# A Minibinder for Copper Resistance Protein C, Edit by Edit

Let's begin with a phenylalanine. It sat in a loop of our target, copper resistance protein C from Enterobacterales, offering a flat, oily ring at a site otherwise rich in charged side chains. Facing it was a helical minibinder of 88 residues. All the structures and binding effects described here came from computation, and none was measured.

The target sequence: MKIPAIFPVLVMGLSSFFVSQQAMAHAHLKTAVPADKAELTESPKQLALSFTESLEPSFSKAELKNADGHIIPAGKPALDPKDKATLIVPVSTTLDKGQYEVDWTALSVDGHKTQGKYTFTVK

The starting binder: QSEAERLFEELLEELMEAFDRFMDEVKKSGSPYSPRARELFREFMKALAAFLRVLPRLFRGSPERFRRAEREFVRRFGRRVIERLREL

Predicted starting complex, target first:
């Protein structure tokens, strides 16, 4: 009894399609400085958000909010010159003691948008 | 509306906002050459370049949807440019 040769080709074709679909990359937050839930003794001078994929900086951002939900003015987002997957947001003001929320949006170079949020505290 | 079309709309709106910020400054100051106006134009041009780079990727695998999006961009953005120039 011979198994039709078409079955191995179909399995390899589906596997190739599945792998190809997984290669379409969304940028997920990998690490941050300050880190999620970090407790700092000094006000940070910048936010650094490192992603799993390279970003389009014109459509990527991170917004900083205090505990009352007020937006803290920040500098213009830019990529780290040495790492196109790291978004740098200058913090030009000294942050008061309290909890802060970072709301981020990332557009990957592959055209996929992701969003998330995390917190840190200045003690 | 699909995810790609939704993202197209969002990115186009952000691009047009960047253009509007430049035009608002030109209208307010009376000059496209002030340091502020030049900075806003530079940010707009960066956003335009990024939008054009991403657009074909949004519609990967569908030449018809890409061409439709391209026509929509030209029509809507071109109209906005003309509208803003006429306000000067």

That ring, the target's F59, was surrounded by L11 and E14 from the binder's first helix and A50 and F51 from its second. Nearby, binder residues E10, R53 and R57 formed salt bridges with the target's K113, E56 and D110, respectively. A script chose the edits, applying them each time to the best design so far, which we'll call the baseline.

## Trial 1: L11->V

With L11->V, the modelled interaction got much weaker. The binder's leucine had rested against F59 and L107 of the target, whereas the valine variant could not be placed reliably. Valine is shorter and less comfortable in a helix, so it may have fitted this hydrophobic patch poorly. The baseline kept leucine.

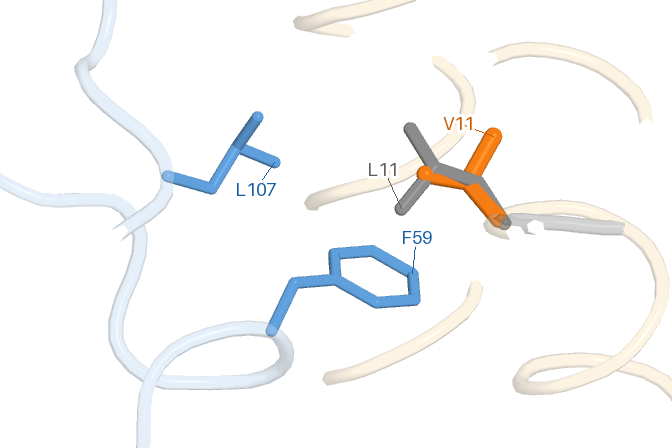
L11->V laid onto the earlier pose, with the old side chain in gray, the new one in orange, and target residues F59 and L107 in blue. Each close-up shows one of several predicted models, with close polar atoms joined by dashes; the discussion ignores those that don't recur across predictions.

## Trial 2: E10->Y and L58->R

Together, E10->Y and L58->R left predicted binding about the same. The tyrosine gave up the salt bridge to target K113, but lay against the target's F59, T105 and K113 and hydrogen-bonded to the F59 backbone. The arginine, in the second helix, kept leucine's contact with target G111 and added a hydrogen bond to its backbone.

As the pose shifted, binder E14 paired with target K61, while binder L11 lost target L107 and binder R57 lost target D110. Gains and losses seemingly cancelled, and neither edit was kept.

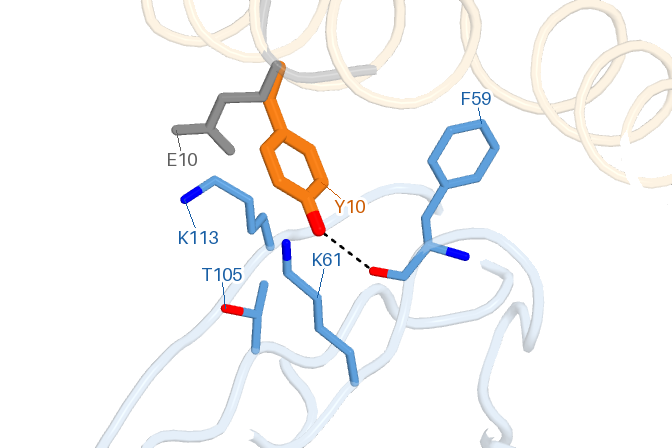
E10->Y among target residues F59, K61, T105 and K113, with the old binder laid onto the new pose.

## Trial 3: E10->S and F51->G

The pair E10->S and F51->G was strongly disfavored by the calculation. It removed the side chains that had bridged to target K113 and leaned on target F59, and no dependable arrangement emerged. Glycine in place of a ring can leave a cavity and loosen a helix, although either edit could have done the damage. Both were dropped.

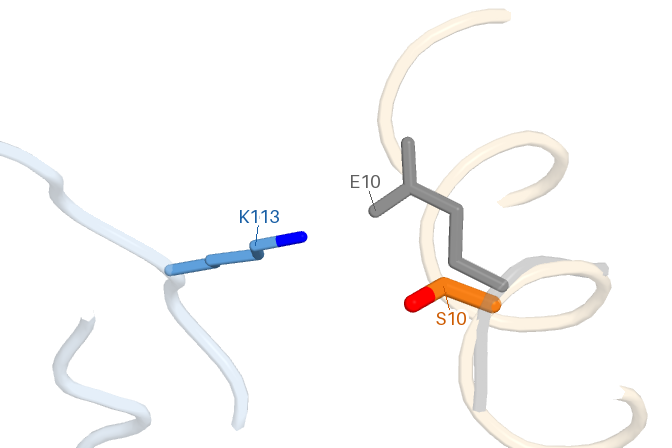
E10->S beside target K113, with the variant laid onto the earlier pose.

## Trial 4: L11->I and A50->D

Next came L11->I with A50->D, predicted to diminish binding sharply. Both original residues had touched target F59, and the variant's position on the target was uncertain. Isoleucine branches near the backbone, as valine does, and aspartate would bring a charge up against the ring. Either might explain the loss, and the baseline stood.

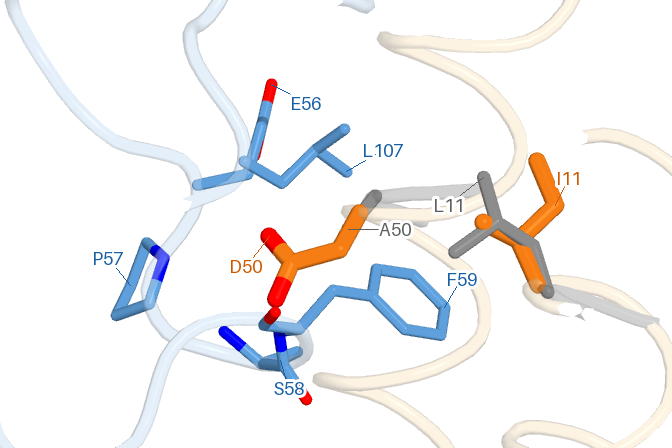
A50->D and L11->I laid onto the earlier pose, near target residues E56, P57, S58, F59 and L107.

## Trial 5: E43->D

E43->D made the modelled interaction stronger. In the second helix, glutamate had merely lain against target K76, but aspartate formed a salt bridge with it. The charge was the same, so the shorter side chain presumably positioned it better. Binder R57 lost its salt bridge to target D110 along the way, yet D43 entered the baseline.

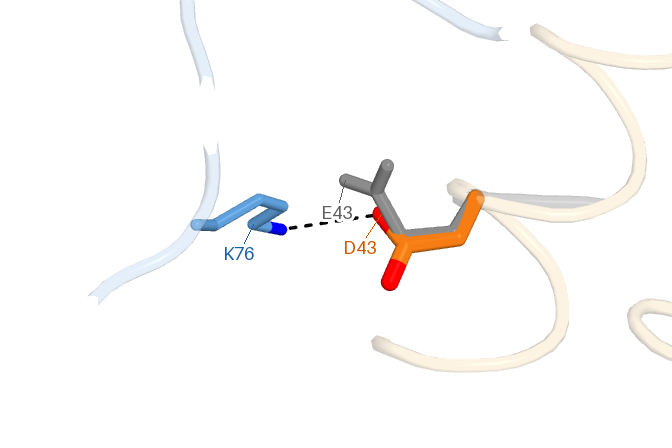
E43->D beside target K76, with the old binder laid onto the new pose.

## Trial 6: E14->D

The same swap in the first helix, E14->D, was disfavored by the calculation. Both side chains touched target F59, so the contacts offered no clear explanation. Perhaps glutamate's extra carbon covered the ring better, or its greater liking for helices mattered here. The binder kept E14.

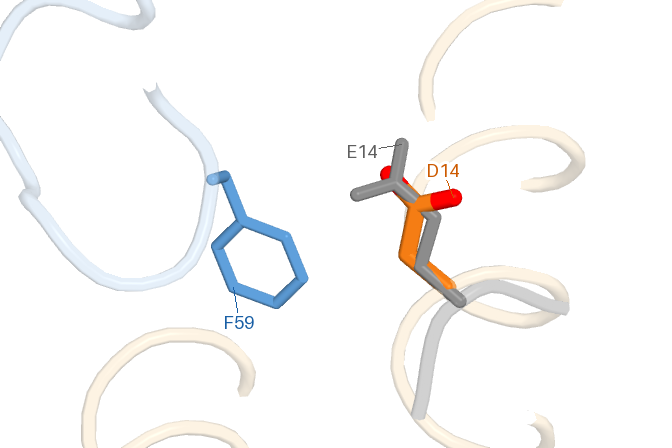
E14->D next to the target's F59.

## Trial 7: L58->V

L58->V was predicted to boost binding. Leucine had sat against target G111, which valine only grazed, while elsewhere binder E14 gained a salt bridge to target K113. Notice that the local contact shrank: a smaller side chain may have let the rest of the interface settle more comfortably. V58 was carried forward.

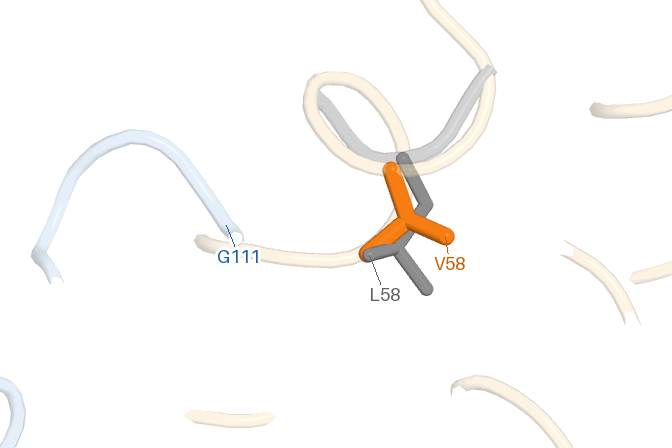
L58->V next to the target's G111.

## Trial 8: R57->K and F66->L

With R57->K and F66->L, the modelled interaction got stronger. In the baseline, the arginine had touched target D110 and hydrogen-bonded to the backbone of target V109; lysine retained only the D110 contact. Position 66, in the binder's third helix, had no lasting contact with the target before or after. The contacts did not explain the gain, and neither edit could be credited alone. Both joined the baseline.

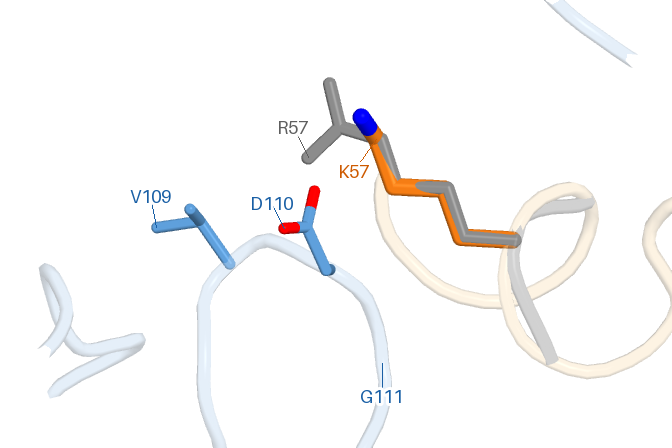
R57->K near target residues V109, D110 and G111, with the old binder laid onto the new pose.

## Trial 9: R53->H

R53->H was heavily disfavored by the calculation. From the second helix, arginine had formed a salt bridge with target E56, whereas histidine only brushed the target's E56 and V109. Being shorter and mostly uncharged at neutral pH, it probably lacked both the reach and the charge for that pairing. Arginine stayed.

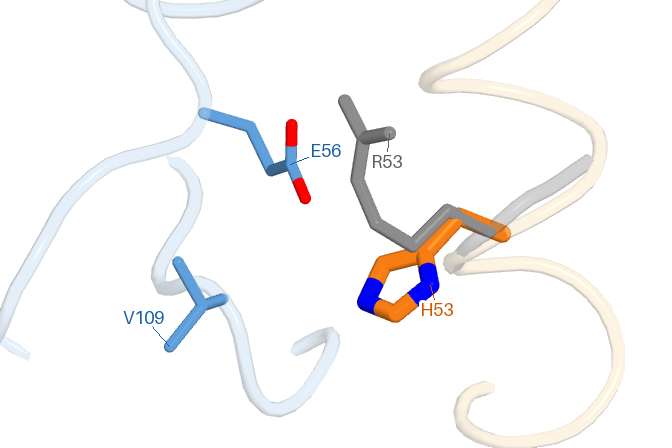
R53->H with the target's E56 and V109.

## Trial 10: A18->I and V58->I

The combination of A18->I and V58->I was favored by the calculation. In the first helix, I18 came just within reach of target S58, where alanine had made no regular contact. Binder I58, like valine before it, skimmed target G111. The pose shifted, and binder V54 gained contact with G111 too. The added bulk may have reseated the binder, though the share of each edit was unknown. Both were carried forward.

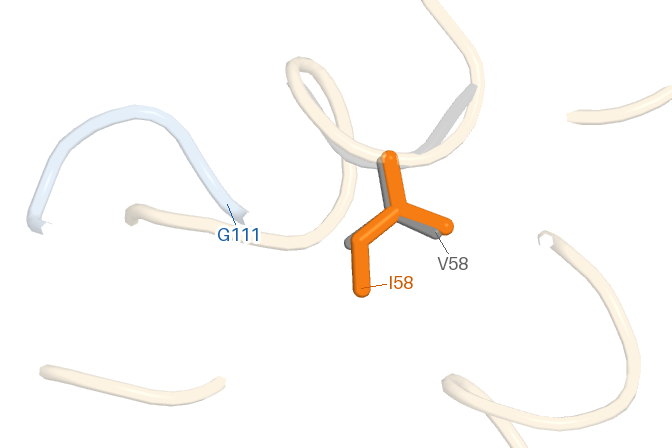
V58->I beside target G111, with the old binder laid onto the new pose.

## Trial 11: V54->L and R60->N

V54->L with R60->N weakened the modelled interaction. Leucine kept valine's contacts with target E56 and L107 but exchanged G111 for F59. The binder's loop residue R60 had by now been hydrogen-bonding to target H112 and the backbone of target D110; asparagine made only a glancing contact with target Q22.

In the altered pose, binder L7 reached target L107, and binder E14 lost its bridge to target K113. The missing polar contacts plausibly outweighed the new packing, and neither edit was retained.

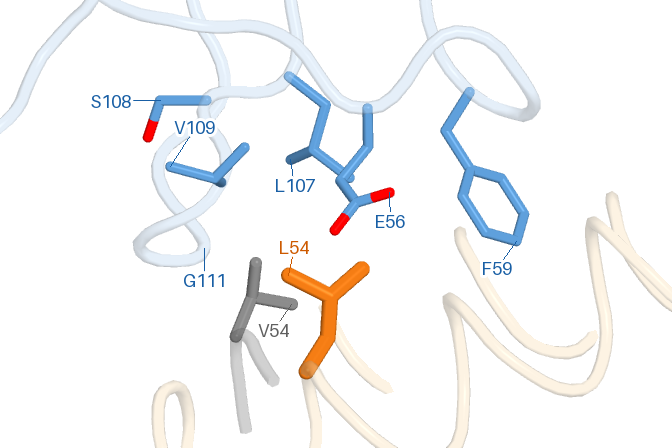
V54->L among target residues E56, F59, L107, S108, V109 and G111.

## Trial 12: A50->R and R60->N

Pairing A50->R with R60->N was predicted to diminish binding greatly. The alanine had nestled against target E56 and F59, the loop arginine had held target D110 and H112, and the variant found no convincing placement. A long, charged side chain may have crowded the ring, but the accompanying loop edit prevented a clean attribution. The baseline was unchanged.

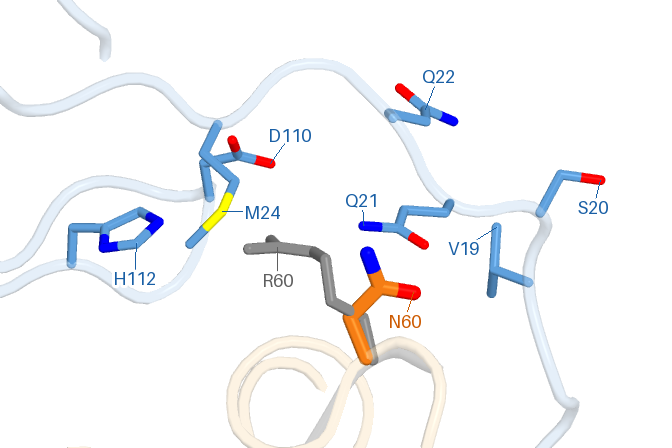
R60->N laid onto the earlier pose, near target residues including Q22, M24, D110 and H112.

## Trial 13: L11->M

After L11->M, the modelled interaction got weaker. Methionine still reached the target's F59 and L107, but the binder moved, its A47 settling onto F59 and its V54 leaving target G111. Taken with the valine and isoleucine variants, this suggested that leucine's shape mattered as well as its greasiness. L11 remained.

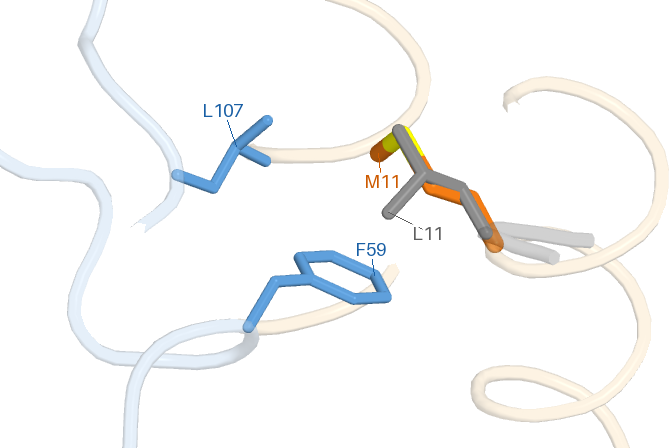
L11->M with the target's F59 and L107.

## Trial 14: E70->Y

E70->Y made no appreciable difference to predicted binding. Neither residue engaged the target consistently from this spot in the third helix, which was probably why so large a chemical change was tolerated. The edit was not adopted.

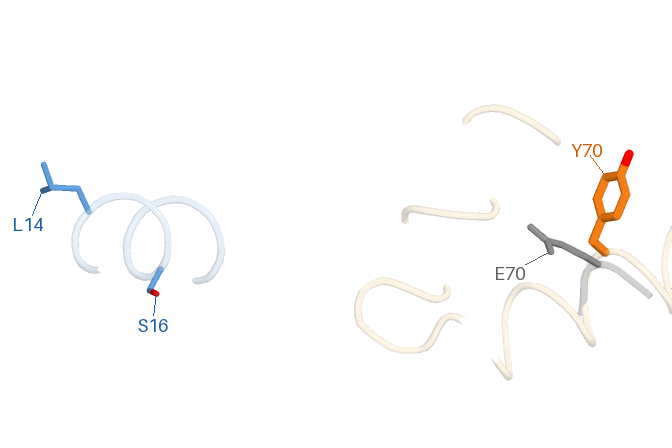
E70->Y shown with the target's L14 and S16.

## Trial 15: K46->E and V81->M

With K46->E and V81->M, the modelled interaction held roughly steady. In the second helix, lysine had just grazed target S58, and the new glutamate formed a salt bridge with target K76. However, the pose shifted and binder E39 lost its own bridge to K76, so one acid apparently just replaced another. Position 81, in the third helix, had no persistent target contact in either form. Both edits were set aside.

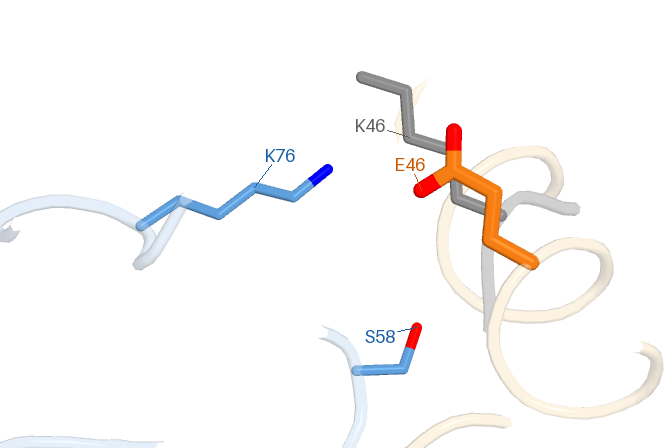
K46->E with the target's S58 and K76.

## Trial 16: A47->Q and R60->K

A47->Q and R60->K together were strongly disfavored by the calculation. In the second helix, glutamine pressed on target S58 and F59, which alanine had scarcely reached, and the pose changed. Lysine preserved the loop's positive charge but lost arginine's hydrogen bonds to target D110 and H112, ending up lightly against target Q22. Crowding, lost bonds or both could have been responsible, and the baseline stood.

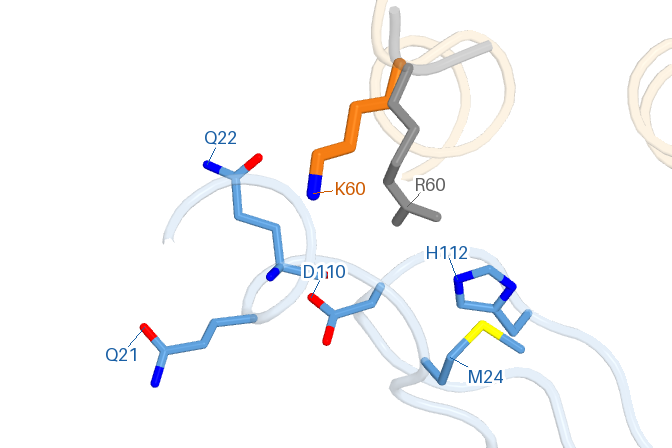
R60->K among target residues Q21, Q22, M24, D110 and H112.

## Trial 17: M45->V

M45->V was neither favored nor disfavored to any real extent by the calculation. Although it lay in the second helix, this position made no sustained contact with the target as methionine or as valine, so the interface probably had little to lose. Methionine stayed.

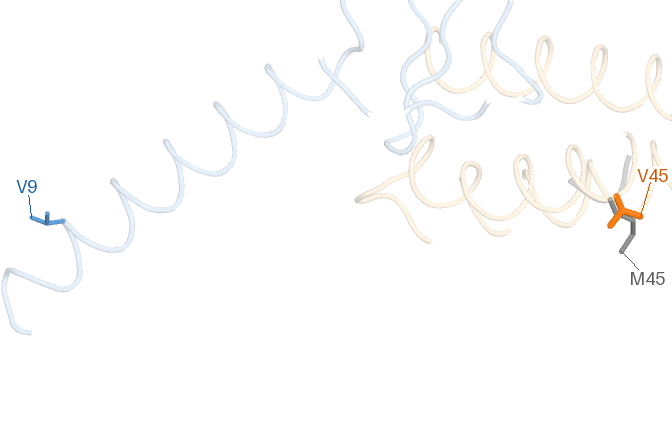
M45->V shown with the target's V9.

## Trial 18: P56->V

P56->V made the modelled interaction far weaker. Neither residue held a regular contact with the target, yet the binder shifted and its V54 came away from target E56, L107 and G111. Proline constrains the backbone, so it may have shaped the end of the second helix in a way that presented its neighbors to the target. The baseline kept it.

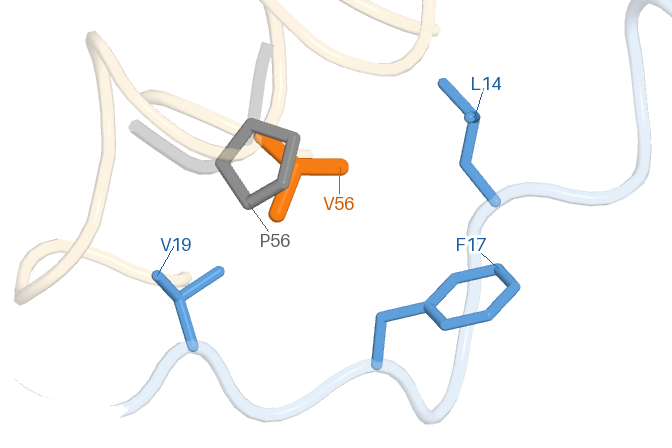
P56->V shown with the target's L14, F17 and V19.

## Trial 19: A47->I

A47->I was predicted to diminish binding by a wide margin. Isoleucine leaned on target F59, where alanine had only brushed that ring and the adjacent S58. But the pose moved, breaking binder E14's bridge to target K113 and binder V54's contact with target G111. The extra bulk seemed to act as a wedge, as glutamine might have done earlier, and the edit was discarded.

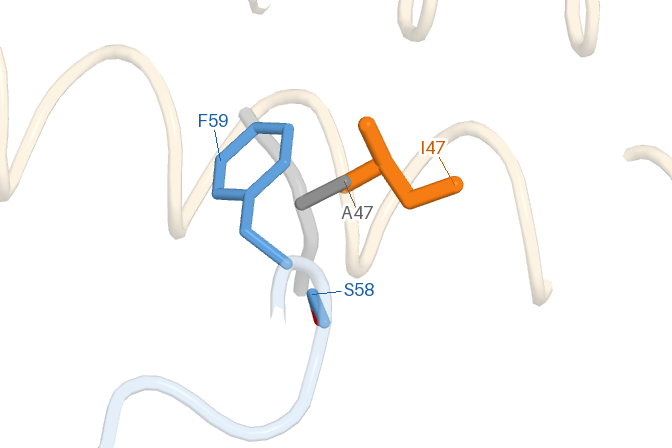
A47->I with the target's S58 and F59.

## The resulting design

The best design overall was the baseline set in trial 10: QSEAERLFEELLEELMEIFDRFMDEVKKSGSPYSPRARELFRDFMKALAAFLRVLPKIFRGSPERLRRAEREFVRRFGRRVIERLREL

Relative to the start, it carried A18->I, E43->D, R57->K, L58->I (by way of valine) and F66->L. Its modelled interaction was far stronger than that of the starting binder, and its interface was predicted with confidence.

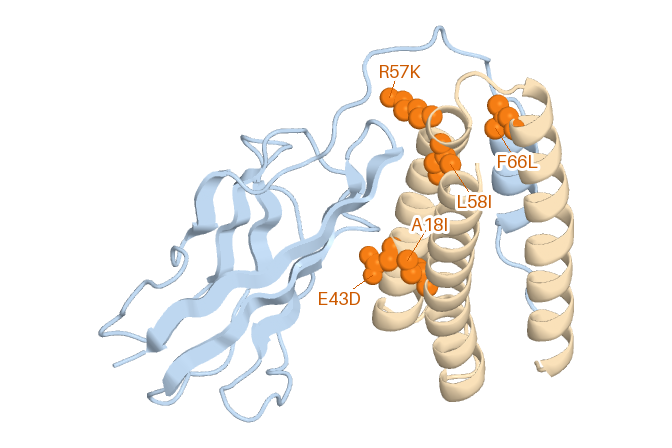
The whole final complex, with the target in pale blue, the binder in pale orange, and the side chains that differ from the start as orange spheres.

## What this target wanted from a binder

So we come back to the phenylalanine. The predictions favored a closely fitted cradle for target F59: leucine at binder position 11, also reaching target L107, glutamate at 14, and small alanines at 47 and 50 beside the aromatic F51. Binder V54 extended the packing to target E56, L107 and G111. The evidence for positions 50, 51 and 54 was less direct, since they were only edited alongside other positions.

Around that center, the calculation favored polar partners of suitable length. Binder E39 and D43 met target K76, binder E10 and E14 met target K113 with binder L7 resting alongside, and binder R53 met target E56. The binder's K57 lay against target D110, and its R60 hydrogen-bonded to that residue's backbone and to target H112. Every variant lacking R60 was disfavored, though each carried a second edit. At binder position 58, a light touch from valine or isoleucine sufficed.

The predictions argued against adding bulk at binder position 47 or a large or charged side chain at 50, reshaping L11, shortening E14, or removing the charge and reach of R53. They also favored leaving the binder's P56 in place, a reminder that a residue can matter to an interface without steadily touching the target.